The target was a DNA alkylation repair protein from Bacillota.

Target sequence: MDKYNKMRILFEQYSNSEKAREMSKYMRNMFKFYGIPTPIRKSLYKDFLKEEKQSKQVDWNFLNQCFQDEHREFQYLVYDYLIKLNKFLSYEDISKIENYIRNKQWWDTIDFFDQELEPLG

Starting nanobody, numbered sequentially along the chain: QVQLQESGGGLVQAGGSLRLSCAASGSSISGYIMGWYRQAPGKLRELVAAIPPDGYTDYADSVKGRFTISRDNAKNTVYLQMNSLKAEDTAVYYCNALRLLSSGLLDYWGQGTQVTVSS

Backbone model:
Amino acid sequence: MDKYNKMRILFEQYSNSEKAREMSKYMRNMFKFYGIPTPIRKSLYKDFLKEEKQSKQVDWNFLNQCFQDEHREFQYLVYDYLIKLNKFLSYEDISKIENYIRNKQWWDTIDFFDQELEPLG
Amino acid sequence: QVQLQESGGGLVQAGGSLRLSCAASGSSISGYIMGWYRQAPGKLRELVAAIPPDGYTDYADSVKGRFTISRDNAKNTVYLQMNSLKAEDTAVYYCNALRLLSSGLLDYWGQGTQVTVSS
């Protein structure tokens, strides 16, 4: 089972339909949610991100699968992943991140382009 | 491998209290997100409470304010204090230990303990 499907199983186990409905309504029904509060969501993948950072490279296939998922928690994961592994981003990767922004995930992710792409360590 | 054993279930009158325990063996639970789930006959299993290693607790709306999850990593045990019990709390309660690594998903379940709340 690939990394995306393992993460999806994790998010499904911690989903809360009432919180998902409330989160979706707050965002004017533009996004679906699993309904996982942010502290729980970040804790769910903390060790995973630490191990991903130890590989010293970004897994773009995994990020693309996450980004295509309709639930907003996966877009937050893509953001958190790129922040965690920012040292391993190159200038050539900017176009991949611009593609994420152009797919209308814009109010939570617009500042990522300005904050994390320059300077990259 | 983590093995999980629930205890503390039983029959209780509405308005009463029970404390469930989940004793873990085989490995430390300190790196795991621990959870209590429940399943009533003919219903899907639902998350009741969760406690990650960092100690932040989360609850289903139906139990918030009445149930408290806690963990004692030194005793390798997780608890669910259930107060102000209602008939709709009747279910089998399961303990779960979950940890996602880049290399794999570690997902362990106990066999469950029955909680029955009489009117």

All structures and changes in binding were computed, not measured.

## Round 1: D58Y

Checked in silico, D58Y looked like a large upgrade on the starting design and became the reference. In CDR2, Asp58 had formed a salt bridge with target Lys19 and rested against Pro37 and Ile40. Tyrosine lay against all of these and hydrogen-bonded to target Asn16, while binder Asp61 took over the salt bridge. The gain may have come from adding a hydrogen bond without leaving the lysine unpaired.

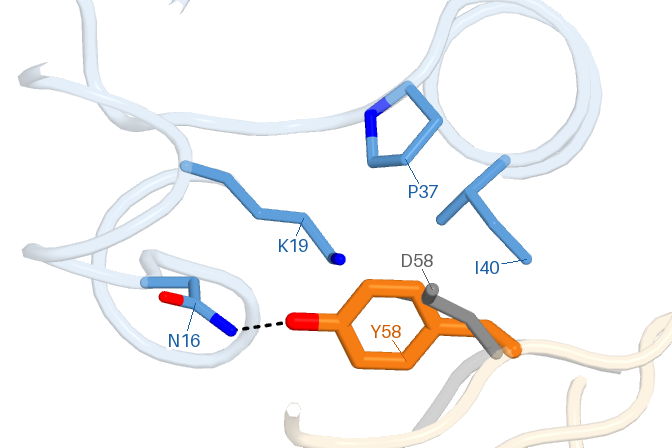
D58Y with target Asn16, Lys19, Pro37 and Ile40, showing the old side chain in gray, the new in orange and target residues in blue. Dashes in these pictures mark polar contacts in a single prediction; some don't hold up in repeat predictions, and the text doesn't count them.

## Round 2: Y58F + Y59V

Introducing Y58F + Y59V was predicted to lower binding sharply. Lacking the hydroxyl, Phe58 kept target Pro37 and Ile40 but lost Asn16 and Lys19, and binder Asp61 lost its salt bridge. Val59 gave up a marginal contact with target Lys19. The missing polar contacts were a plausible cause, although neither substitution was tested alone.

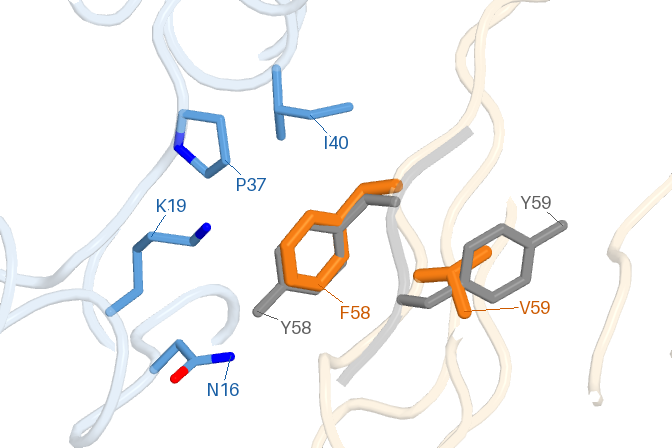
Y58F + Y59V with target Asn16, Lys19, Pro37 and Ile40.

## Round 3: S102A

In the S102A variant, the modelled interaction was weakened. This CDR3 position kept its backbone hydrogen bond and packing with target Glu51, but lost hydrogen bonds to Glu52 and the Phe48 backbone. The serine hydroxyl probably helped fasten the loop to this helix.

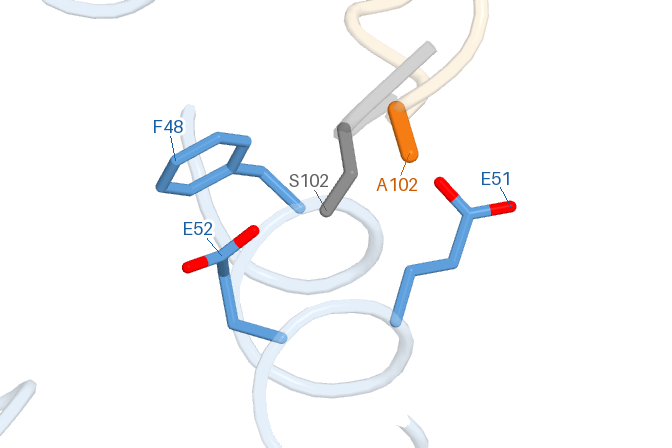
S102A with target Phe48, Glu51 and Glu52.

## Round 4: N96L + R99T

N96L + R99T produced much weaker predicted binding. In the reference, binder Asn96 hydrogen-bonded to target Gln13, and Arg99 paired with target Asp47. The variant could not be placed reliably. Leucine has no polar side-chain group and threonine no charge, so either loss could have mattered.

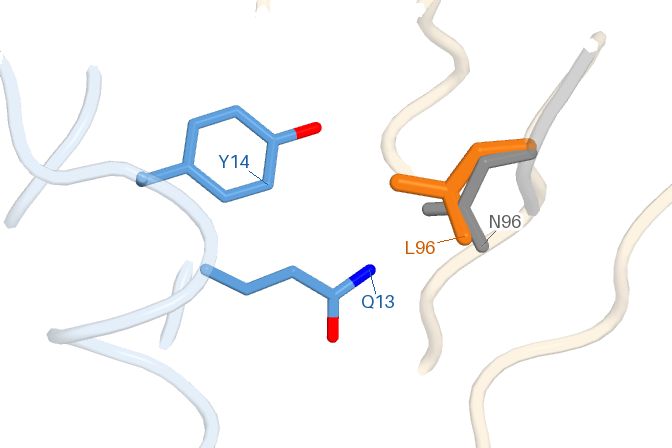
N96L, laid onto the reference pose, with target Gln13 and Tyr14.

## Round 5: G35S + L101G

For G35S + L101G, binding was expected to be far weaker than the reference's. Binder Gly35 had grazed target Tyr14, and Leu101 had rested on target Glu51. The variant's binding mode was uncertain. Serine may have crowded a tight space, or glycine may have removed packing and loosened CDR3.

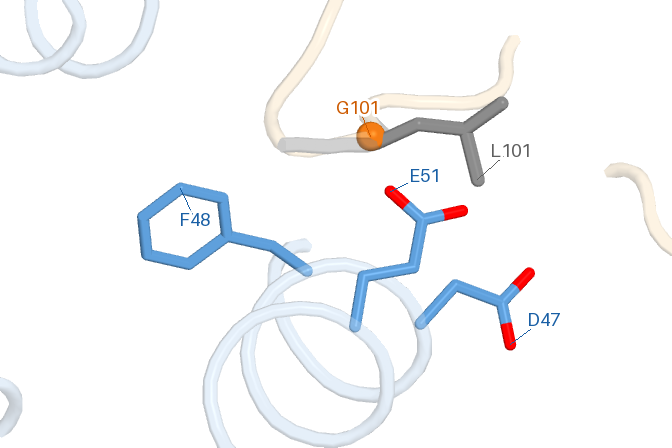
L101G with target Asp47, Phe48 and Glu51.

## Round 6: G104P

In silico, G104P looked like a large downgrade. Binder Gly104 had only brushed target Lys6, so its contacts did not explain the result, and no dependable complex emerged. Proline restricts the backbone and lacks an amide hydrogen, which may have distorted CDR3.

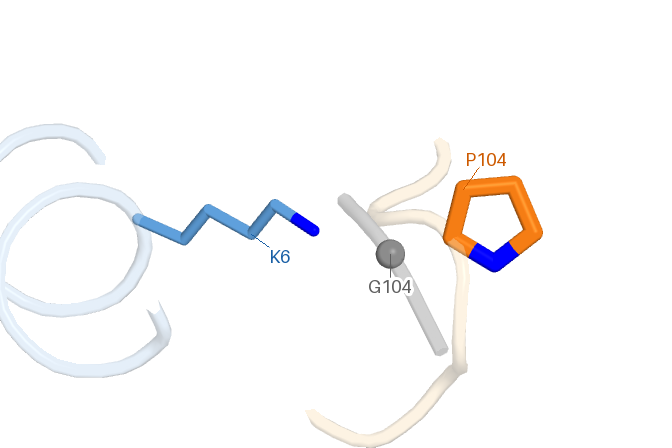
G104P, laid onto the reference pose, with target Lys6.

## Round 7: D107N

Introducing D107N was predicted to raise binding, and the variant became the reference. Binder Asp107 had scarcely reached target Gln13, whereas asparagine hydrogen-bonded to it. A neutral amide of similar size, able to donate as well as accept, probably suited the glutamine better.

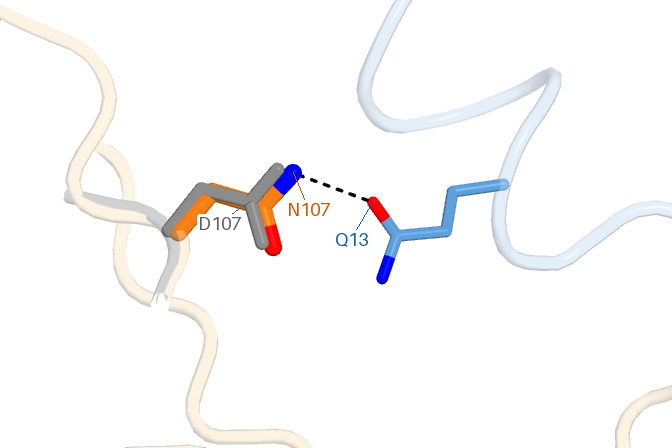
D107N with target Gln13.

## Round 8: I33Y + N107Q

In the I33Y + N107Q variant, the computed interaction was greatly weakened. Ile33 of CDR1 had sat against target Tyr14 and Leu44, and binder Asn107 had bonded to target Gln13. With no trustworthy model of the variant, the cause stayed open: tyrosine may have been too bulky, or glutamine too long.

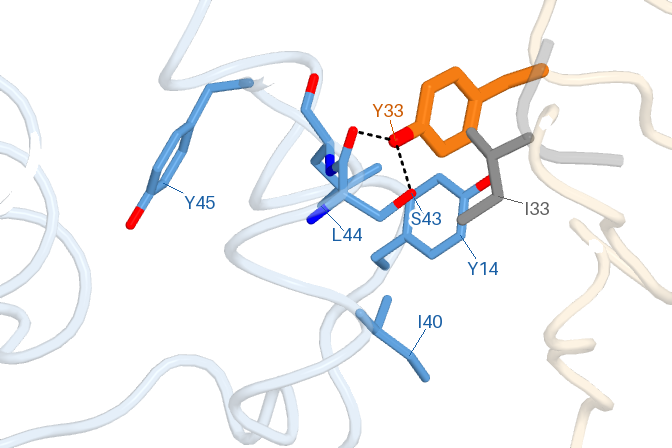
I33Y with target Tyr14, Ile40, Ser43, Leu44 and Tyr45.

## Round 9: N96S + L100E

N96S + L100E gave far weaker predicted binding. Binder Leu100 had nestled among target Met7, Leu10 and Phe48, and Asn96 had bonded to target Gln13. The new contacts could not be established. Burying a carboxylate in that hydrophobic patch would probably be costly, though the shorter Ser96 may also have contributed.

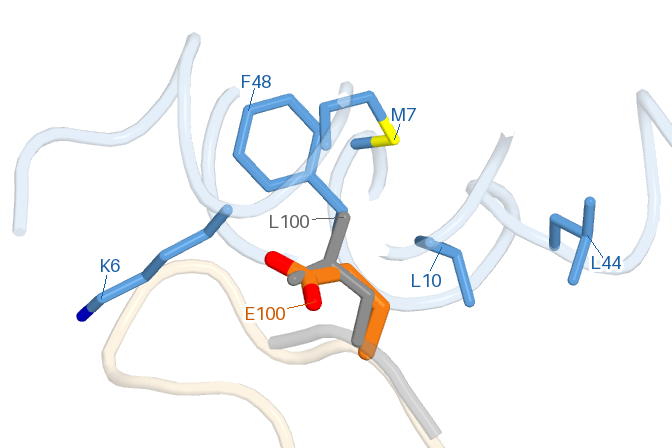
L100E with target Lys6, Met7, Leu10, Leu44 and Phe48.

## Round 10: L100R

For L100R, binding was expected to be weaker than the reference's. Arginine retained leucine's packing with target Met7, Leu10 and Phe48 and its backbone bond to Phe48, and added a hydrogen bond to the target's Lys3 backbone. The contacts alone did not account for the decline, which may have reflected a charge in nonpolar surroundings.

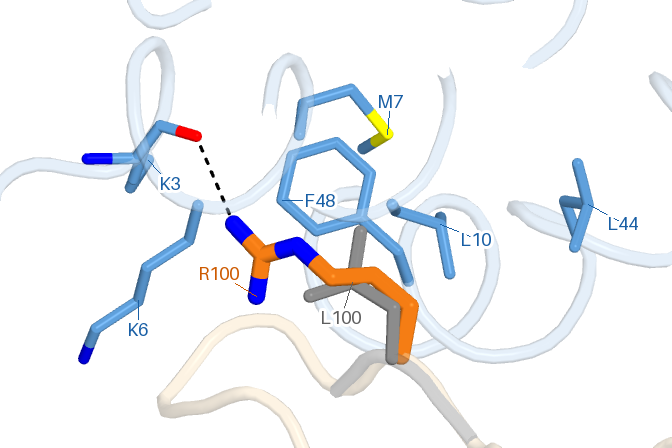
L100R with target Lys3, Met7, Leu10 and Phe48.

## Round 11: P52G + R99Y

Checked computationally, P52G + R99Y looked like a major downgrade. Binder Pro52 had leaned on target Ile40 and Ser43, and Arg99 had formed the salt bridge to target Asp47. The variant's placement was unresolved. A more flexible CDR2, the lost charge pair, or both could have been responsible.

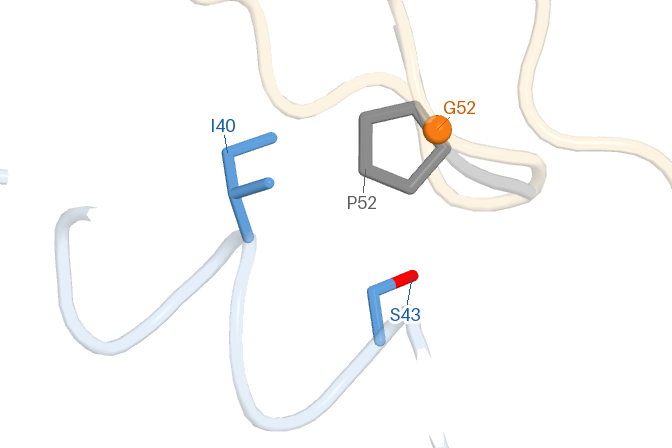
P52G with target Ile40 and Ser43.

## Round 12: P52L

Introducing P52L was predicted to lower binding. Leucine met target Ile40 and Ser43 as proline had, so the contacts offered no explanation. Proline's compact ring may have held CDR2 in a more suitable shape.

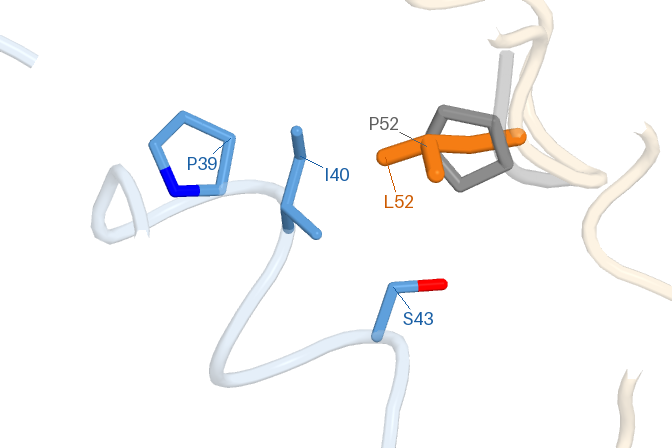
P52L with target Pro39, Ile40 and Ser43.

## Round 13: G31S + L98V

In the G31S + L98V variant, the modelled interaction was strengthened, and both substitutions entered the reference. Binder position 31 remained at the fringe of target Asp47. Val98 kept target Leu10 and Tyr14 but no longer reached Gln13. Elsewhere, binder Leu105 gained target Leu10, while Ile33 lost target Tyr14. The smaller valine may have let CDR3 settle closer, but its effect was not separated from the serine's.

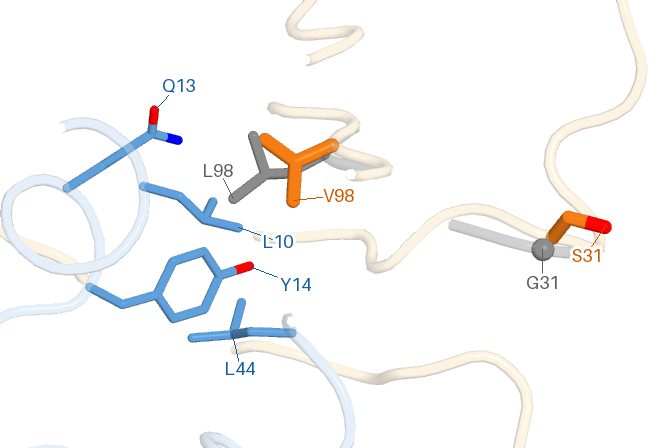
G31S + L98V with target Leu10, Gln13, Tyr14 and Leu44.

## Round 14: Y58D

Y58D left predicted binding essentially unaltered, and the reference kept tyrosine. Aspartate gave up target Asn16 and Pro37, touched Ile40, and took the Lys19 salt bridge from binder Asp61. The backbone of binder Tyr59 also bonded to that lysine. Binder Ile33 replaced Ala50 against target Tyr14, and binder Leu105 lost target Ile9. Tyrosine's large advantage in round 1 thus appeared to depend on the surrounding sequence.

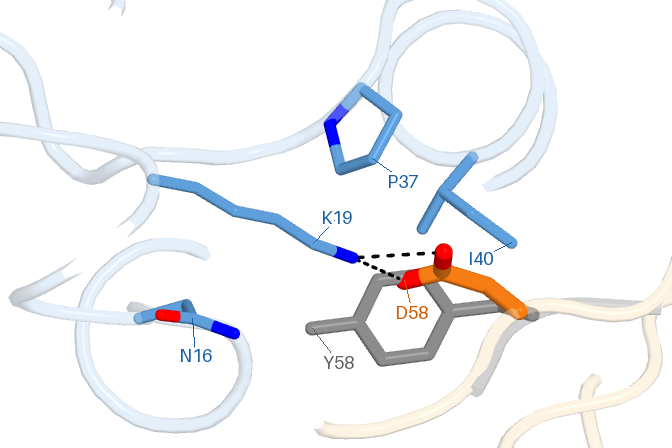
Y58D with target Asn16, Lys19, Pro37 and Ile40.

## Round 15: Y56T + G104S

For Y56T + G104S, binding was expected to be on par with the reference's, and neither substitution was kept. Thr56 only skimmed target Pro39, where tyrosine had packed, and Ser104 stayed as marginal to target Lys6 as glycine. The ring at binder position 56 seemed dispensable.

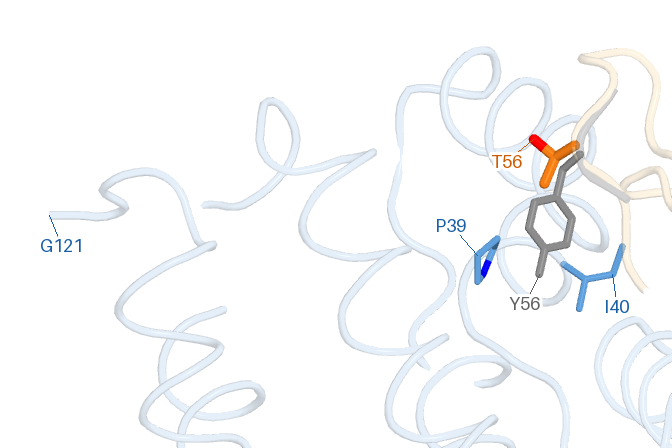
Y56T with target Pro39, Ile40 and Gly121.

## Round 16: G104Y

In silico, G104Y looked neutral, and the reference stood. Tyrosine, like glycine, hardly engaged target Lys6. This tolerance of bulk suggested that proline's earlier penalty arose from the backbone.

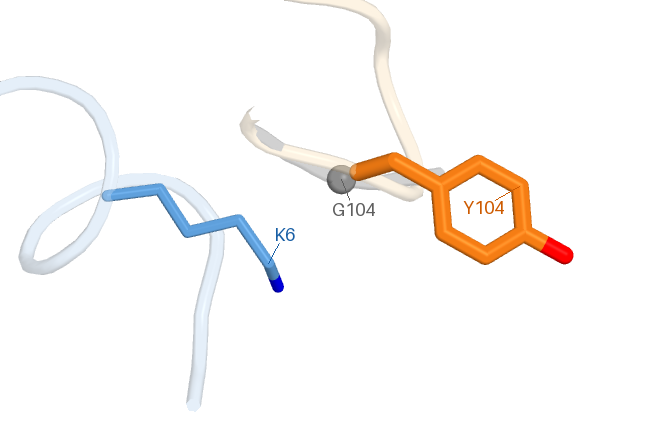
G104Y with target Lys6.

## Round 17: I33V

Introducing I33V was predicted to leave binding intact, and it was not carried forward. Valine kept target Ser43 and Leu44 and added Tyr14, while binder Leu105 lost target Lys6 and Ile9. These shifts may have offset each other.

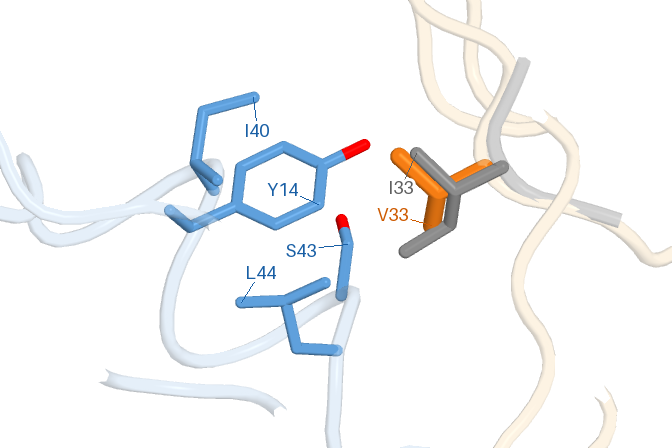
I33V with target Tyr14, Ile40, Ser43 and Leu44.

## Round 18: Y58W + V98M

In the Y58W + V98M variant, the computed interaction was weakened. Trp58 lay against target Pro37 and Ile40 but lost Asn16 and Lys19, and binder Asp61 lost its salt bridge. Met98 kept target Leu10 and Tyr14 and added Gln13, while binder Ile33 replaced Ala50 against Tyr14. The polar losses echoed those with Phe58, although methionine could not be ruled out as a cause.

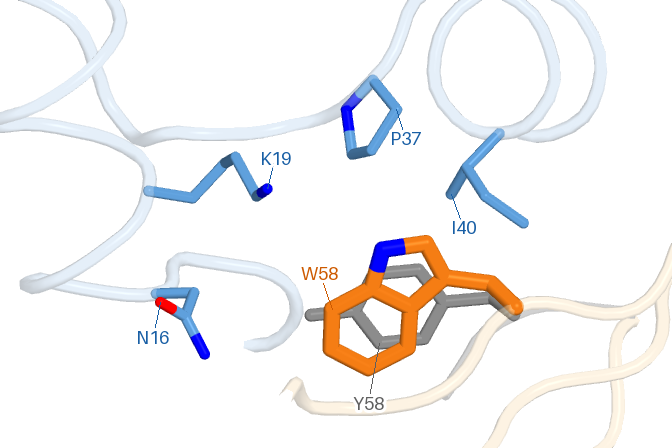
Y58W with target Asn16, Lys19, Pro37 and Ile40.

## Final design and target preferences

The best design came from round 13. It carried G31S + D58Y + L98V + D107N and was predicted to bind far better than the starting nanobody.

Final sequence: QVQLQESGGGLVQAGGSLRLSCAASGSSISSYIMGWYRQAPGKLRELVAAIPPDGYTYYADSVKGRFTISRDNAKNTVYLQMNSLKAEDTAVYYCNAVRLLSSGLLNYWGQGTQVTVSS

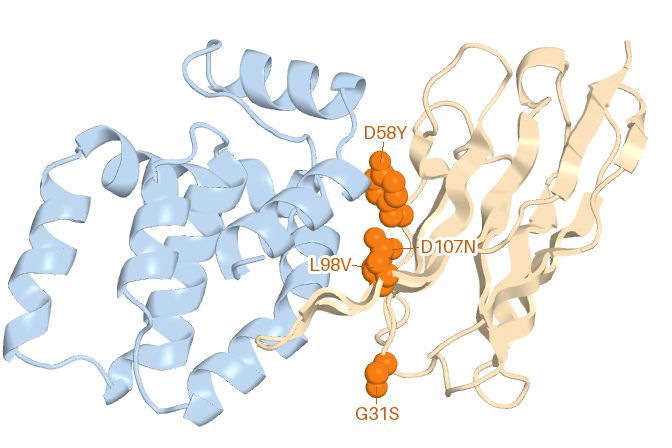
The final complex, with the target in pale blue, the binder in pale orange and side chains that differ from the start as orange spheres.

The predictions favored aliphatic side chains against the target's hydrophobic helical surface: binder Leu100 on target Met7, Leu10 and Phe48, Val98 on target Leu10 and Tyr14, and isoleucine or valine at position 33 on target Leu44. Proline was preferred at binder position 52, beside target Ile40.

Around this core, they favored matched polar groups: binder Asn107 for target Gln13, and Ser102 for target Glu52. Binder Asn96 and Arg99, paired with target Gln13 and Asp47, also seemed worth keeping, though they were changed only in double substitutions. Position 58 did best when it engaged target Lys19, with tyrosine or, in the final background, aspartate. Binder positions 56 and 104 allowed some variation.

The predictions disfavored a charge at binder position 100, proline at 104 and loss of the hydroxyl at 102. On the weaker evidence of double substitutions, they also argued against tyrosine at 33, glycine at 52 or 101, and phenylalanine or tryptophan at 58.